# Designing a minibinder for a Streptomyces acyl carrier protein

The target is an acyl carrier protein from Streptomyces, a member of a family that carries growing acyl chains between biosynthetic enzymes. The site is a helical face and its neighbouring loops, where acidic side chains lie among hydrophobic ones.

Target sequence: MTDQPLVARLEALLRDHFEIAPEAVRPEATFRELEIDSLAMAEILAILEDEDGISLPPTLPGLGGDTTLADGFRIIAEAAAQPQGETAGAAR

Starting minibinder, 94 residues: PSSSRLRRIYVIRDKEKDEALVYFEGEEPDGDSIEVELPDGTVVTFSPPNGFPPVPASDLKERLKNLRKYGYDIEVHEVDGNNIFILRQRERRR

Backbone model:
Amino acid sequence: MTDQPLVARLEALLRDHFEIAPEAVRPEATFRELEIDSLAMAEILAILEDEDGISLPPTLPGLGGDTTLADGFRIIAEAAAQPQGETAGAAR
Amino acid sequence: PSSSRLRRIYVIRDKEKDEALVYFEGEEPDGDSIEVELPDGTVVTFSPPNGFPPVPASDLKERLKNLRKYGYDIEVHEVDGNNIFILRQRERRR
Repeated sequence: MTDQPLVARLEALLRDHFEIAPEAVRPEATFRELEIDSLAMAEILAILEDEDGISLPPTLPGLGGDTTLADGFRIIAEAAAQPQGETAGAAR
Repeated sequence: PSSSRLRRIYVIRDKEKDEALVYFEGEEPDGDSIEVELPDGTVVTFSPPNGFPPVPASDLKERLKNLRKYGYDIEVHEVDGNNIFILRQRERRR
């Protein structure tokens, strides 16, 4: 579950886009501890959807500031793995 | 296509504070909430962040421009002295 390519992508976003120290990007840290607010979360999702072509639902239950990185990455990865329709099939 | 699956985000900036409230459409309110009626009669409910730290308003415009870069259109309203931003996710294929 934590070895999905999307998890690596999310870790890279925190490190490179949000400039969070690599030693702070730990599975037990929370988004609040890393000072990720709801706009930053929206930006993360938008980057995945726009740059990576990933299809995500409009809301992700359980994804809050007190969510650990491990749980939040899992929630995002599981949502991305479910069929959302349009973008996944467009390129065939 | 399903446009109802596109993400819509509401942001209200409080002129009295250096903070903003952010609401993802479809998300259940988490705690006390306020309702704001937009000029077209639409009522938006804002709740405290779901455990997230407060959103600073000082960089709000720049952060909203980042979302525009990643596929959102931004509409701005003023209601009772508060700025309300509506971020509508565009179809990714244009």

All structures and binding outcomes here come from computation, and none has been measured. Each trial mutates the parent sequence, meaning the best design so far. Mutations are always in the binder, and target residues are identified as such.

## Trial 1: R63F/Q89D

What happens with phenylalanine in the binder's helix and aspartate in strand 6?

Prediction: Binding is greatly reduced, and no reliable pose emerges. In the parent, R63 forms a salt bridge with target D37 and rests against target L39, while Q89 hydrogen-bonds to target E49. Phenylalanine cannot pair with an acid, and aspartate may repel one, so either mutation could be responsible.

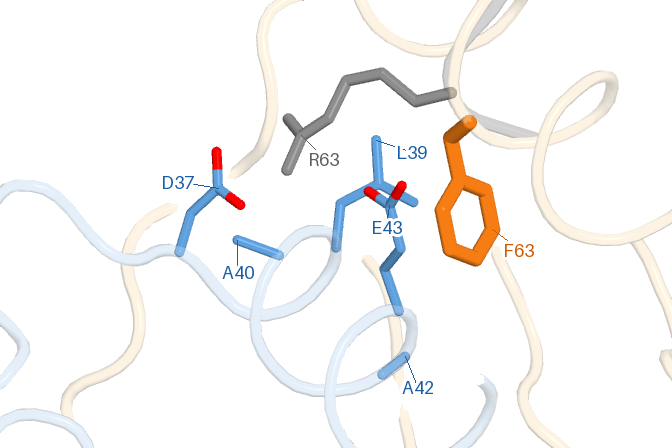
R63F near target D37, L39 and E43, with the old side chain gray, the new one orange and target residues blue. Here and below, any dashes link polar atoms that lie close in one sampled model; the text follows the consensus of the predictions, so the two can differ.

## Trial 2: R7I/G71H

How do isoleucine and histidine fare at these loop positions?

Prediction: Binding weakens sharply, leaving the pose uncertain. R7 normally pairs with target E49, lies against target L45 and P58, and hydrogen-bonds to the target backbone at P57 and P58. Isoleucine's side chain offers none of that polar chemistry. G71 only grazes target D50, though replacing a loop glycine could also strain the fold.

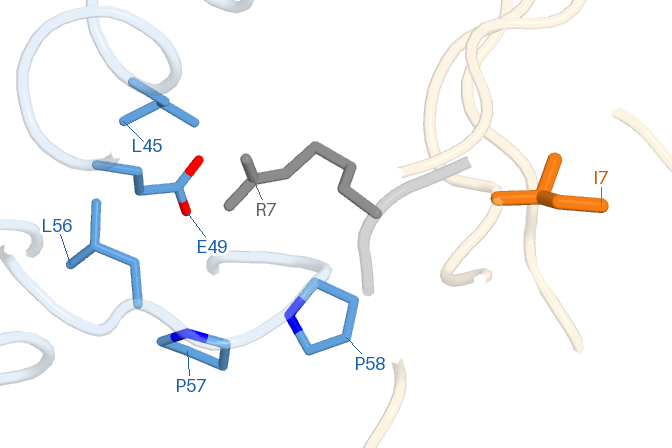
R7I, overlaid on the parent's pose, near target L45, E49, P57 and P58.

## Trial 3: P54A/L67N

What follows from a loop alanine and a polar residue in the helix?

Prediction: Binding is essentially unchanged. L67 contacts target L39, A42 and E43; asparagine keeps the E43 contact and hydrogen-bonds to the L39 backbone. That bond, with new packing by binder V11, F24 and F52, may offset the lost hydrophobic surface. Position 54 skims target D37 either way.

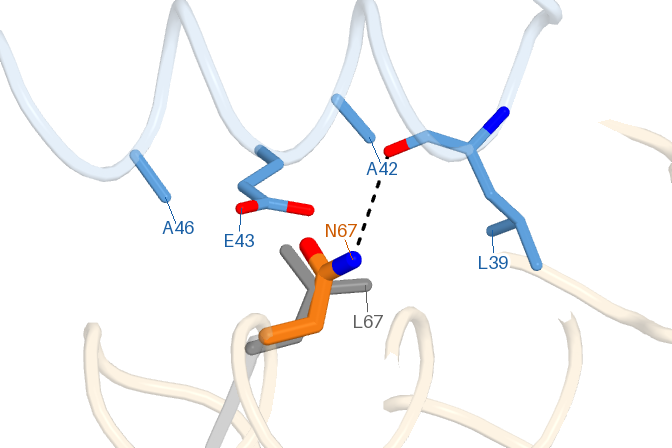
L67N beside target L39, A42, E43 and A46.

## Trial 4: N50Y/F52Y

What do two tyrosines do in the loop before the helix?

Prediction: The variant scores about level with the parent. Position 50 bonds to target G65 backbone to backbone, which tyrosine does too. Y52 covers the same target residues as F52: D37, S38, M41, G64 and G65. Its added hydroxyl appears to be tolerated without finding a partner.

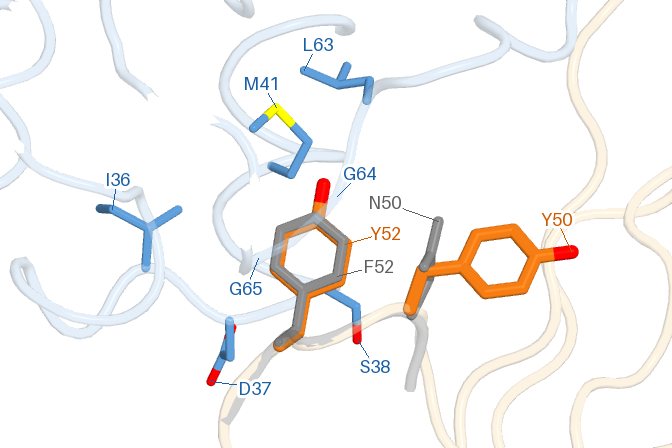
F52Y and N50Y with target D37, S38, M41, G64 and G65.

## Trial 5: I12L/L67F

How does the design respond to leucine in strand 1 and phenylalanine in the helix?

Prediction: Binding is improved, and this variant becomes the parent sequence. F67 keeps leucine's contacts with target L39, A42 and E43 and extends to A46, although binder N66 stops packing against target E43. Small alanines plausibly leave room for a broad ring. Position 12 makes no lasting target contact, but an indirect contribution remains possible.

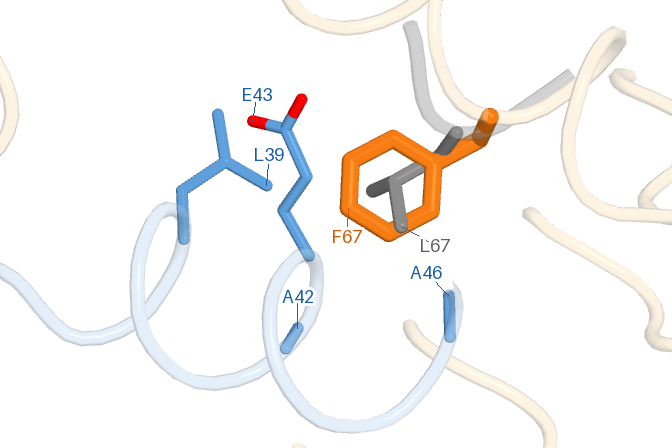
L67F against target L39, A42, E43 and A46.

## Trial 6: G51Q/V55I

What is the effect of enlarging two loop residues?

Prediction: Binding stays much the same. Q51 retains glycine's backbone hydrogen bond to target R32, adds another bond to it, and touches target G65 and D66. I55 meets target D37 and L39 just as valine does. The added contacts bring no evident benefit, so the parent stays.

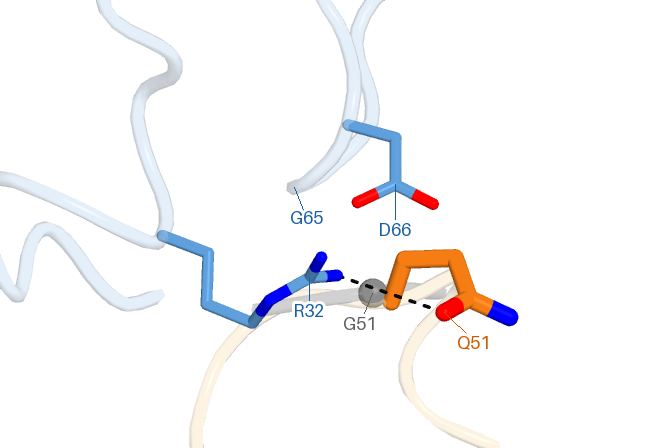
G51Q beside target R32, G65 and D66.

## Trial 7: R7K/F52Y

What comes of exchanging two loop residues for close chemical relatives?

Prediction: There is no appreciable change in binding. K7 preserves the salt bridge to target E49 and the packing against target P58, while its hydrogen bonding shifts to the target backbone at L56. Y52 again matches phenylalanine's contacts. Keeping a positive charge and a ring seems sufficient here.

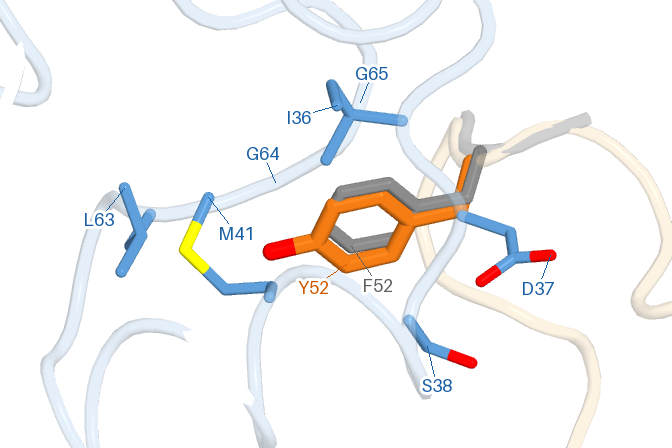
F52Y among target D37, S38, M41, G64 and G65.

## Trial 8: V22H/F67K

What happens with histidine in strand 2 and lysine in the helix?

Prediction: The variant is far inferior by the score and has no dependable pose. In the parent, V22 lightly touches target S38 and L39, and F67 covers target L39, A42, E43 and A46. Lysine might bury a charge on that largely nonpolar patch despite the nearby acid, while histidine might crowd its neighbours.

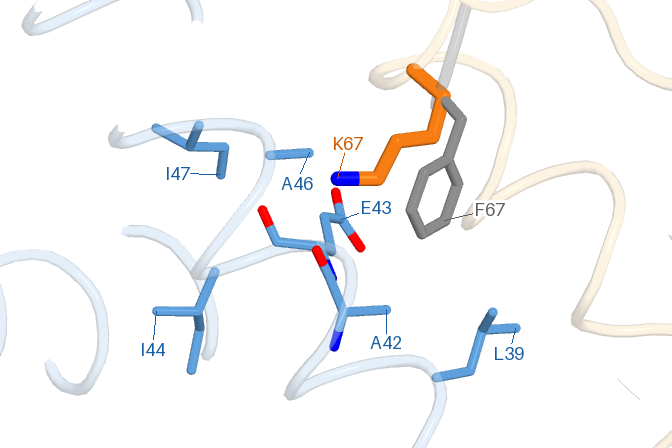
F67K, overlaid on the parent's pose, near target L39, A42, E43 and A46.

## Trial 9: F52V/K69R

How do a loop valine and a helix arginine affect the design?

Prediction: Binding is reduced. V52 holds none of the ring's contacts with target D37, S38, M41, G64 and G65, and binder N50 loses its backbone bond to target G65. Position 69 brushes target D50 before and after, so the short valine is the likelier cause.

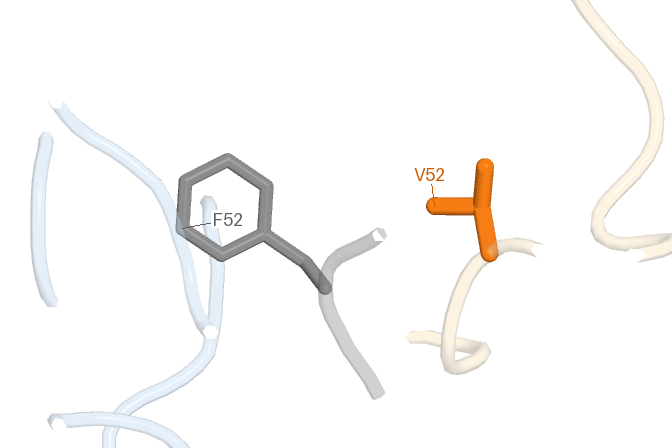
F52V, with the parent overlaid on the new pose and no target residue close enough to draw.

## Trial 10: F52M/F67R

What if methionine and arginine replace two phenylalanines?

Prediction: Binding falls steeply, and the binder cannot be placed with confidence. The parent's rings cover separate target patches, F52 around M41 and G65, and F67 around L39 and A42. Flexible methionine may fit the first poorly, and charged arginine the second. Their effects cannot be separated.

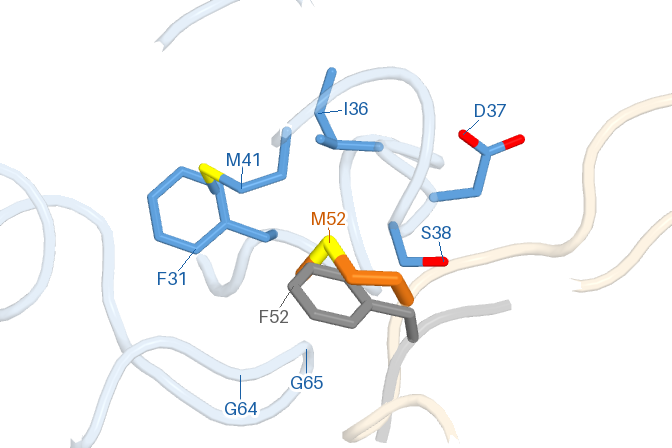
F52M, overlaid on the parent's pose, near target D37, S38, M41 and G65.

## Trial 11: N50T/F67K

How does the helix lysine fare alongside a loop threonine?

Prediction: Binding is much weaker, with no trustworthy pose. N50 bonds to target G65 through its backbone and accepts tyrosine in trial 4, though branched threonine could behave differently. Suspicion falls more on position 67, since every variant with a positive charge there fares badly, albeit always with another mutation.

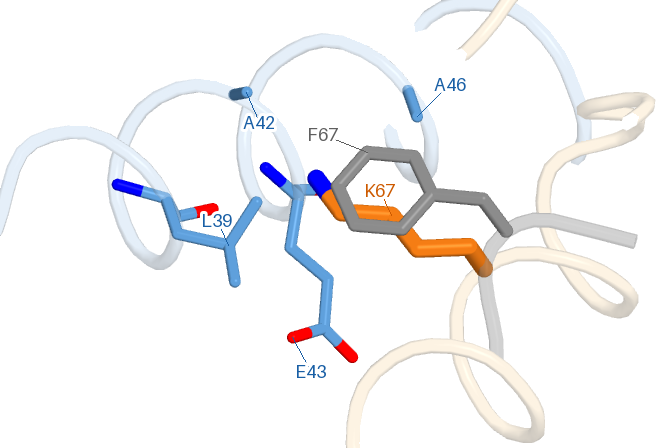
F67K, overlaid on the parent's pose, beside target L39, A42, E43 and A46.

## Trial 12: R7L/Y70I

What do aliphatic side chains do at these loop and helix positions?

Prediction: The pair weakens binding. L7 keeps only the contact with target P58, giving up arginine's salt bridge and hydrogen bonds. I70 still meets target A46, I47 and D50 but no longer reaches E43 or E51. Both losses may matter, and a new bond from binder R5 to the target L56 backbone apparently does not compensate.

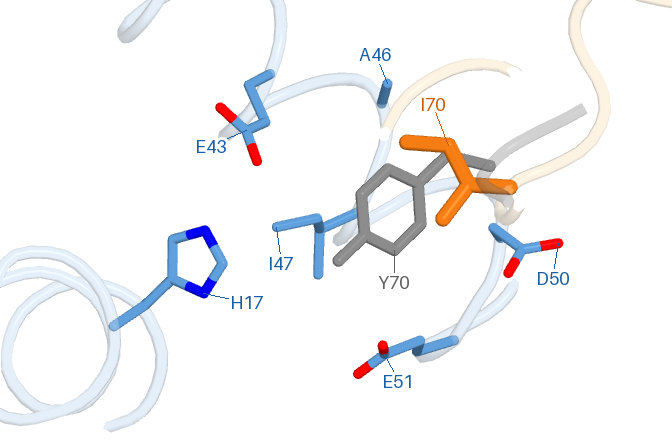
Y70I with target E43, A46, I47, D50 and E51.

## Trial 13: F24L/P53N

What follows from leucine in strand 2 and asparagine in the loop?

Prediction: Binding holds roughly steady. F24 rests on target A42, whereas L24 only skims target A42, P58 and T59. P53 lies along target R32, E35, I36 and D37; asparagine keeps just R32 and hydrogen-bonds to its backbone. Neither original ring appears essential, and neither mutation is kept from this trial.

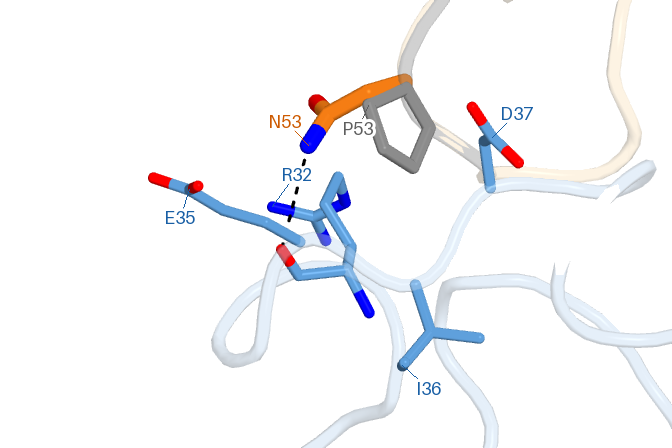
P53N near target R32, E35, I36 and D37.

## Trial 14: F52H/P53K

How do histidine and lysine behave side by side in the loop?

Prediction: The score shows little difference from the parent. H52 retains phenylalanine's packing and adds hydrogen bonds to the target backbone at I36 and G65. K53 gives up target I36 and D37 but forms a salt bridge with target E35. The cost of shedding water from these polar groups may cancel their new bonds.

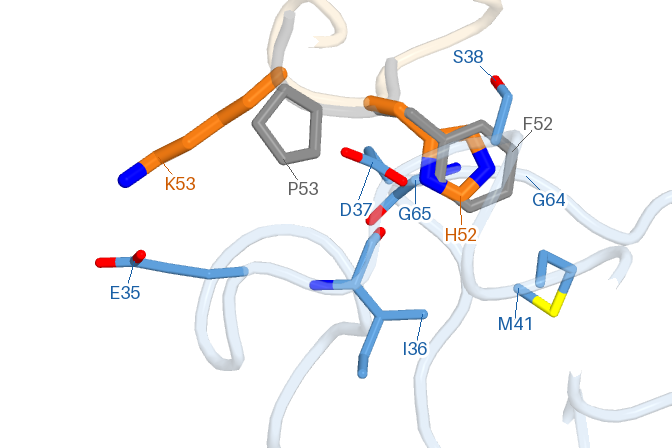
F52H and P53K with target E35, I36, D37, M41 and G65.

## Trial 15: Y23I/F24L

What happens when adjacent aromatics in strand 2 become aliphatic?

Prediction: The variant is superior by the score and becomes the parent sequence. Position 24 moves from target A42 to T59. Binder V22 settles against target L39, and binder Y70 takes over from N66 in hydrogen-bonding to target E43 while leaving target D50. Position 23 has no stable target contact. Since F24L brings no gain when paired with P53N, I23 may help indirectly by adjusting the strand.

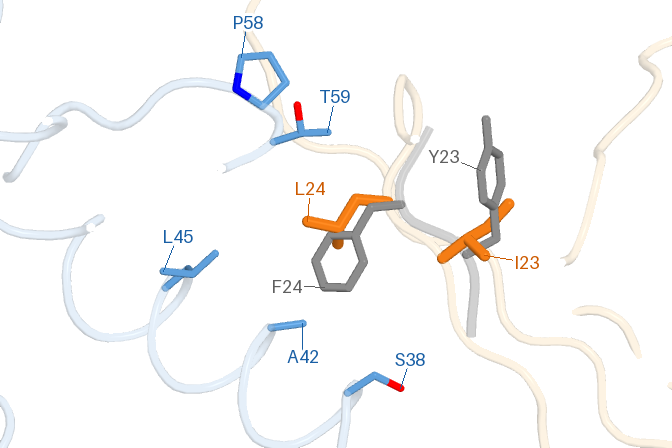
F24L and Y23I near target A42, P58 and T59.

## Trial 16: R7I/G51Y

What is the result of isoleucine at position 7 with a loop tyrosine?

Prediction: Binding is severely reduced. I7 merely grazes target E49, losing arginine's whole network, even though binder R5 picks up a salt bridge to that acid. Y51 lacks glycine's bond to target R32, and binder N50 releases target G65. Binder L24 and E27 also leave target T59. Both mutated regions loosen, so either may contribute.

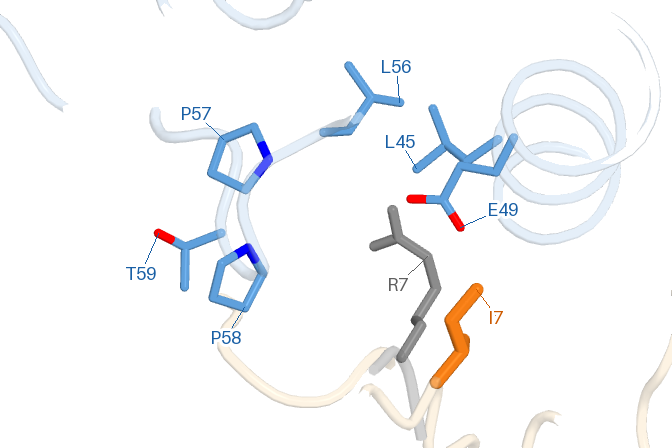
R7I near target L45, E49, P57 and P58.

## Trial 17: P54I/L60F

How do a loop isoleucine and another helix phenylalanine fare?

Prediction: Binding declines. Position 54 loses its faint touch on target D37, and position 60 remains at the fringe of target L39. Such small contact changes do not explain the result, though removing proline may make the loop less rigid.

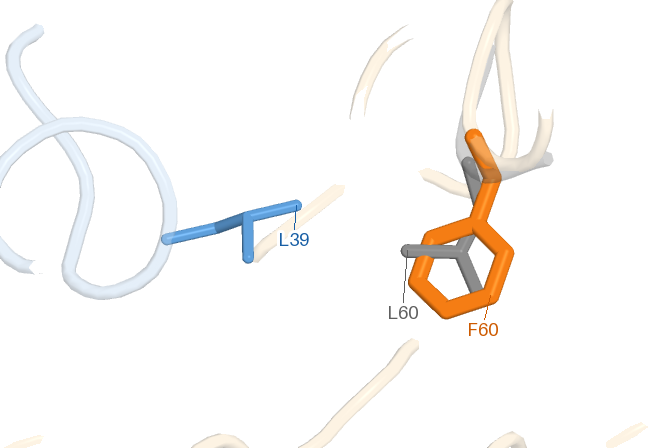
L60F beside target L39.

## Trial 18: L21Q/D59E

What do glutamine in strand 2 and glutamate in the loop change?

Prediction: The variant is inferior by the score. Neither position holds a target contact before or after, and binder Y70 even regains target D50. The contacts offer no explanation; a polar residue at 21 might disturb the binder's own packing.

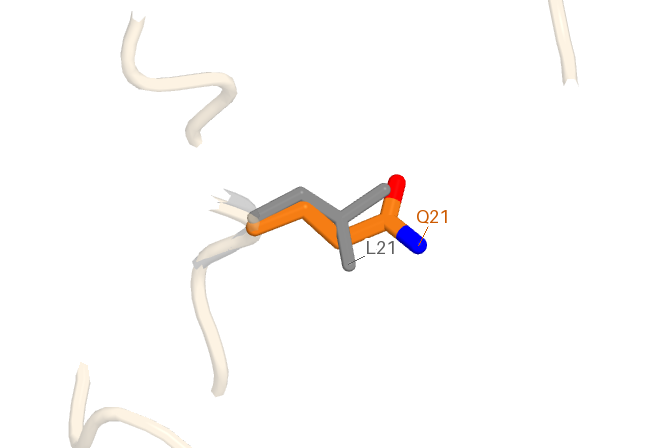
L21Q, with no target residue near enough to draw.

## Trial 19: R63Q/Q89R

What happens when a helix arginine and a strand glutamine trade places?

Prediction: The swap weakens binding. Q63 still touches target L39 but loses the salt bridge to target D37. R89 gains a salt bridge with target E49, while binder L24 slips off target T59. Because binder R7 already pairs with E49, the new bridge may be worth less than the lost one.

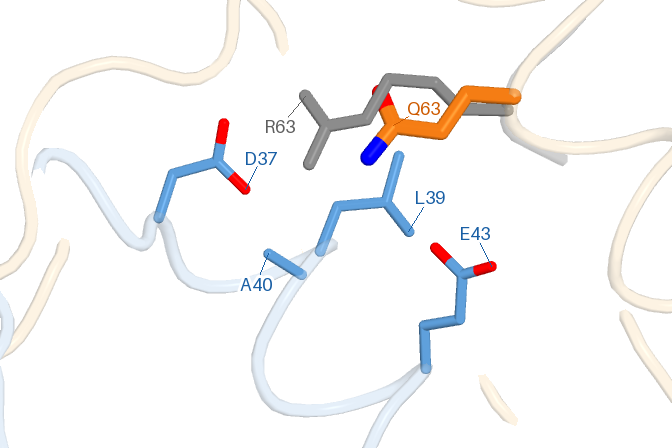
R63Q near target D37, L39, A40 and E43.

## The resulting design

The best design comes from trial 15 and carries I12L/Y23I/F24L/L67F. Its predicted binding is improved over the start, and its interface is modelled with confidence.

Final sequence: PSSSRLRRIYVLRDKEKDEALVILEGEEPDGDSIEVELPDGTVVTFSPPNGFPPVPASDLKERLKNFRKYGYDIEVHEVDGNNIFILRQRERRR

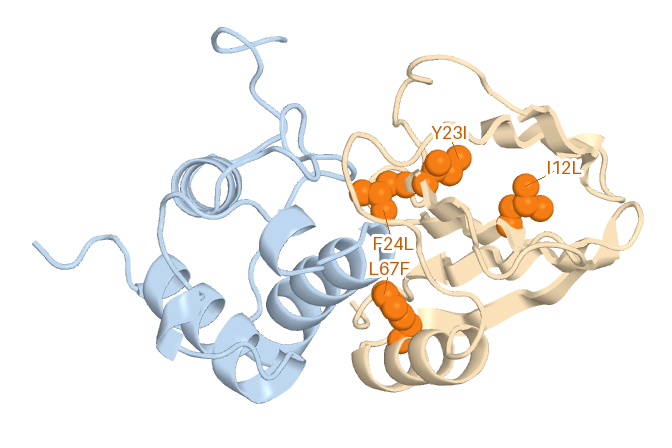
The final complex, with the target pale blue, the binder pale orange and the mutated side chains as orange spheres.

## What this target wants from a binder

The predictions favor positive charges facing particular target acids: arginine or lysine at binder position 7 for target E49 and the nearby backbone, and arginine at 63 for target D37. They also favor a flat ring at binder 52, against target M41, G64 and G65, where phenylalanine, tyrosine and histidine all serve.

Along the target helix, the best design places F67 over target L39, A42 and A46, although leucine and asparagine are also accommodated. Binder Y70 spans target E43, A46 and I47, supplying both a ring and a hydrogen bond. Binder V22, V55 and L64 add hydrophobic cover around target L39, and L24 meets target T59. Extra polar contacts from binder 51 to 53 bring no clear predicted gain.

Since every mutation is tested with a partner, the cautions are inferences. The predictions argue against aliphatic residues at binder 7, loss of the charge at 63, nonaromatic residues at 52, and a positive charge at 67, however acidic the surrounding target surface looks.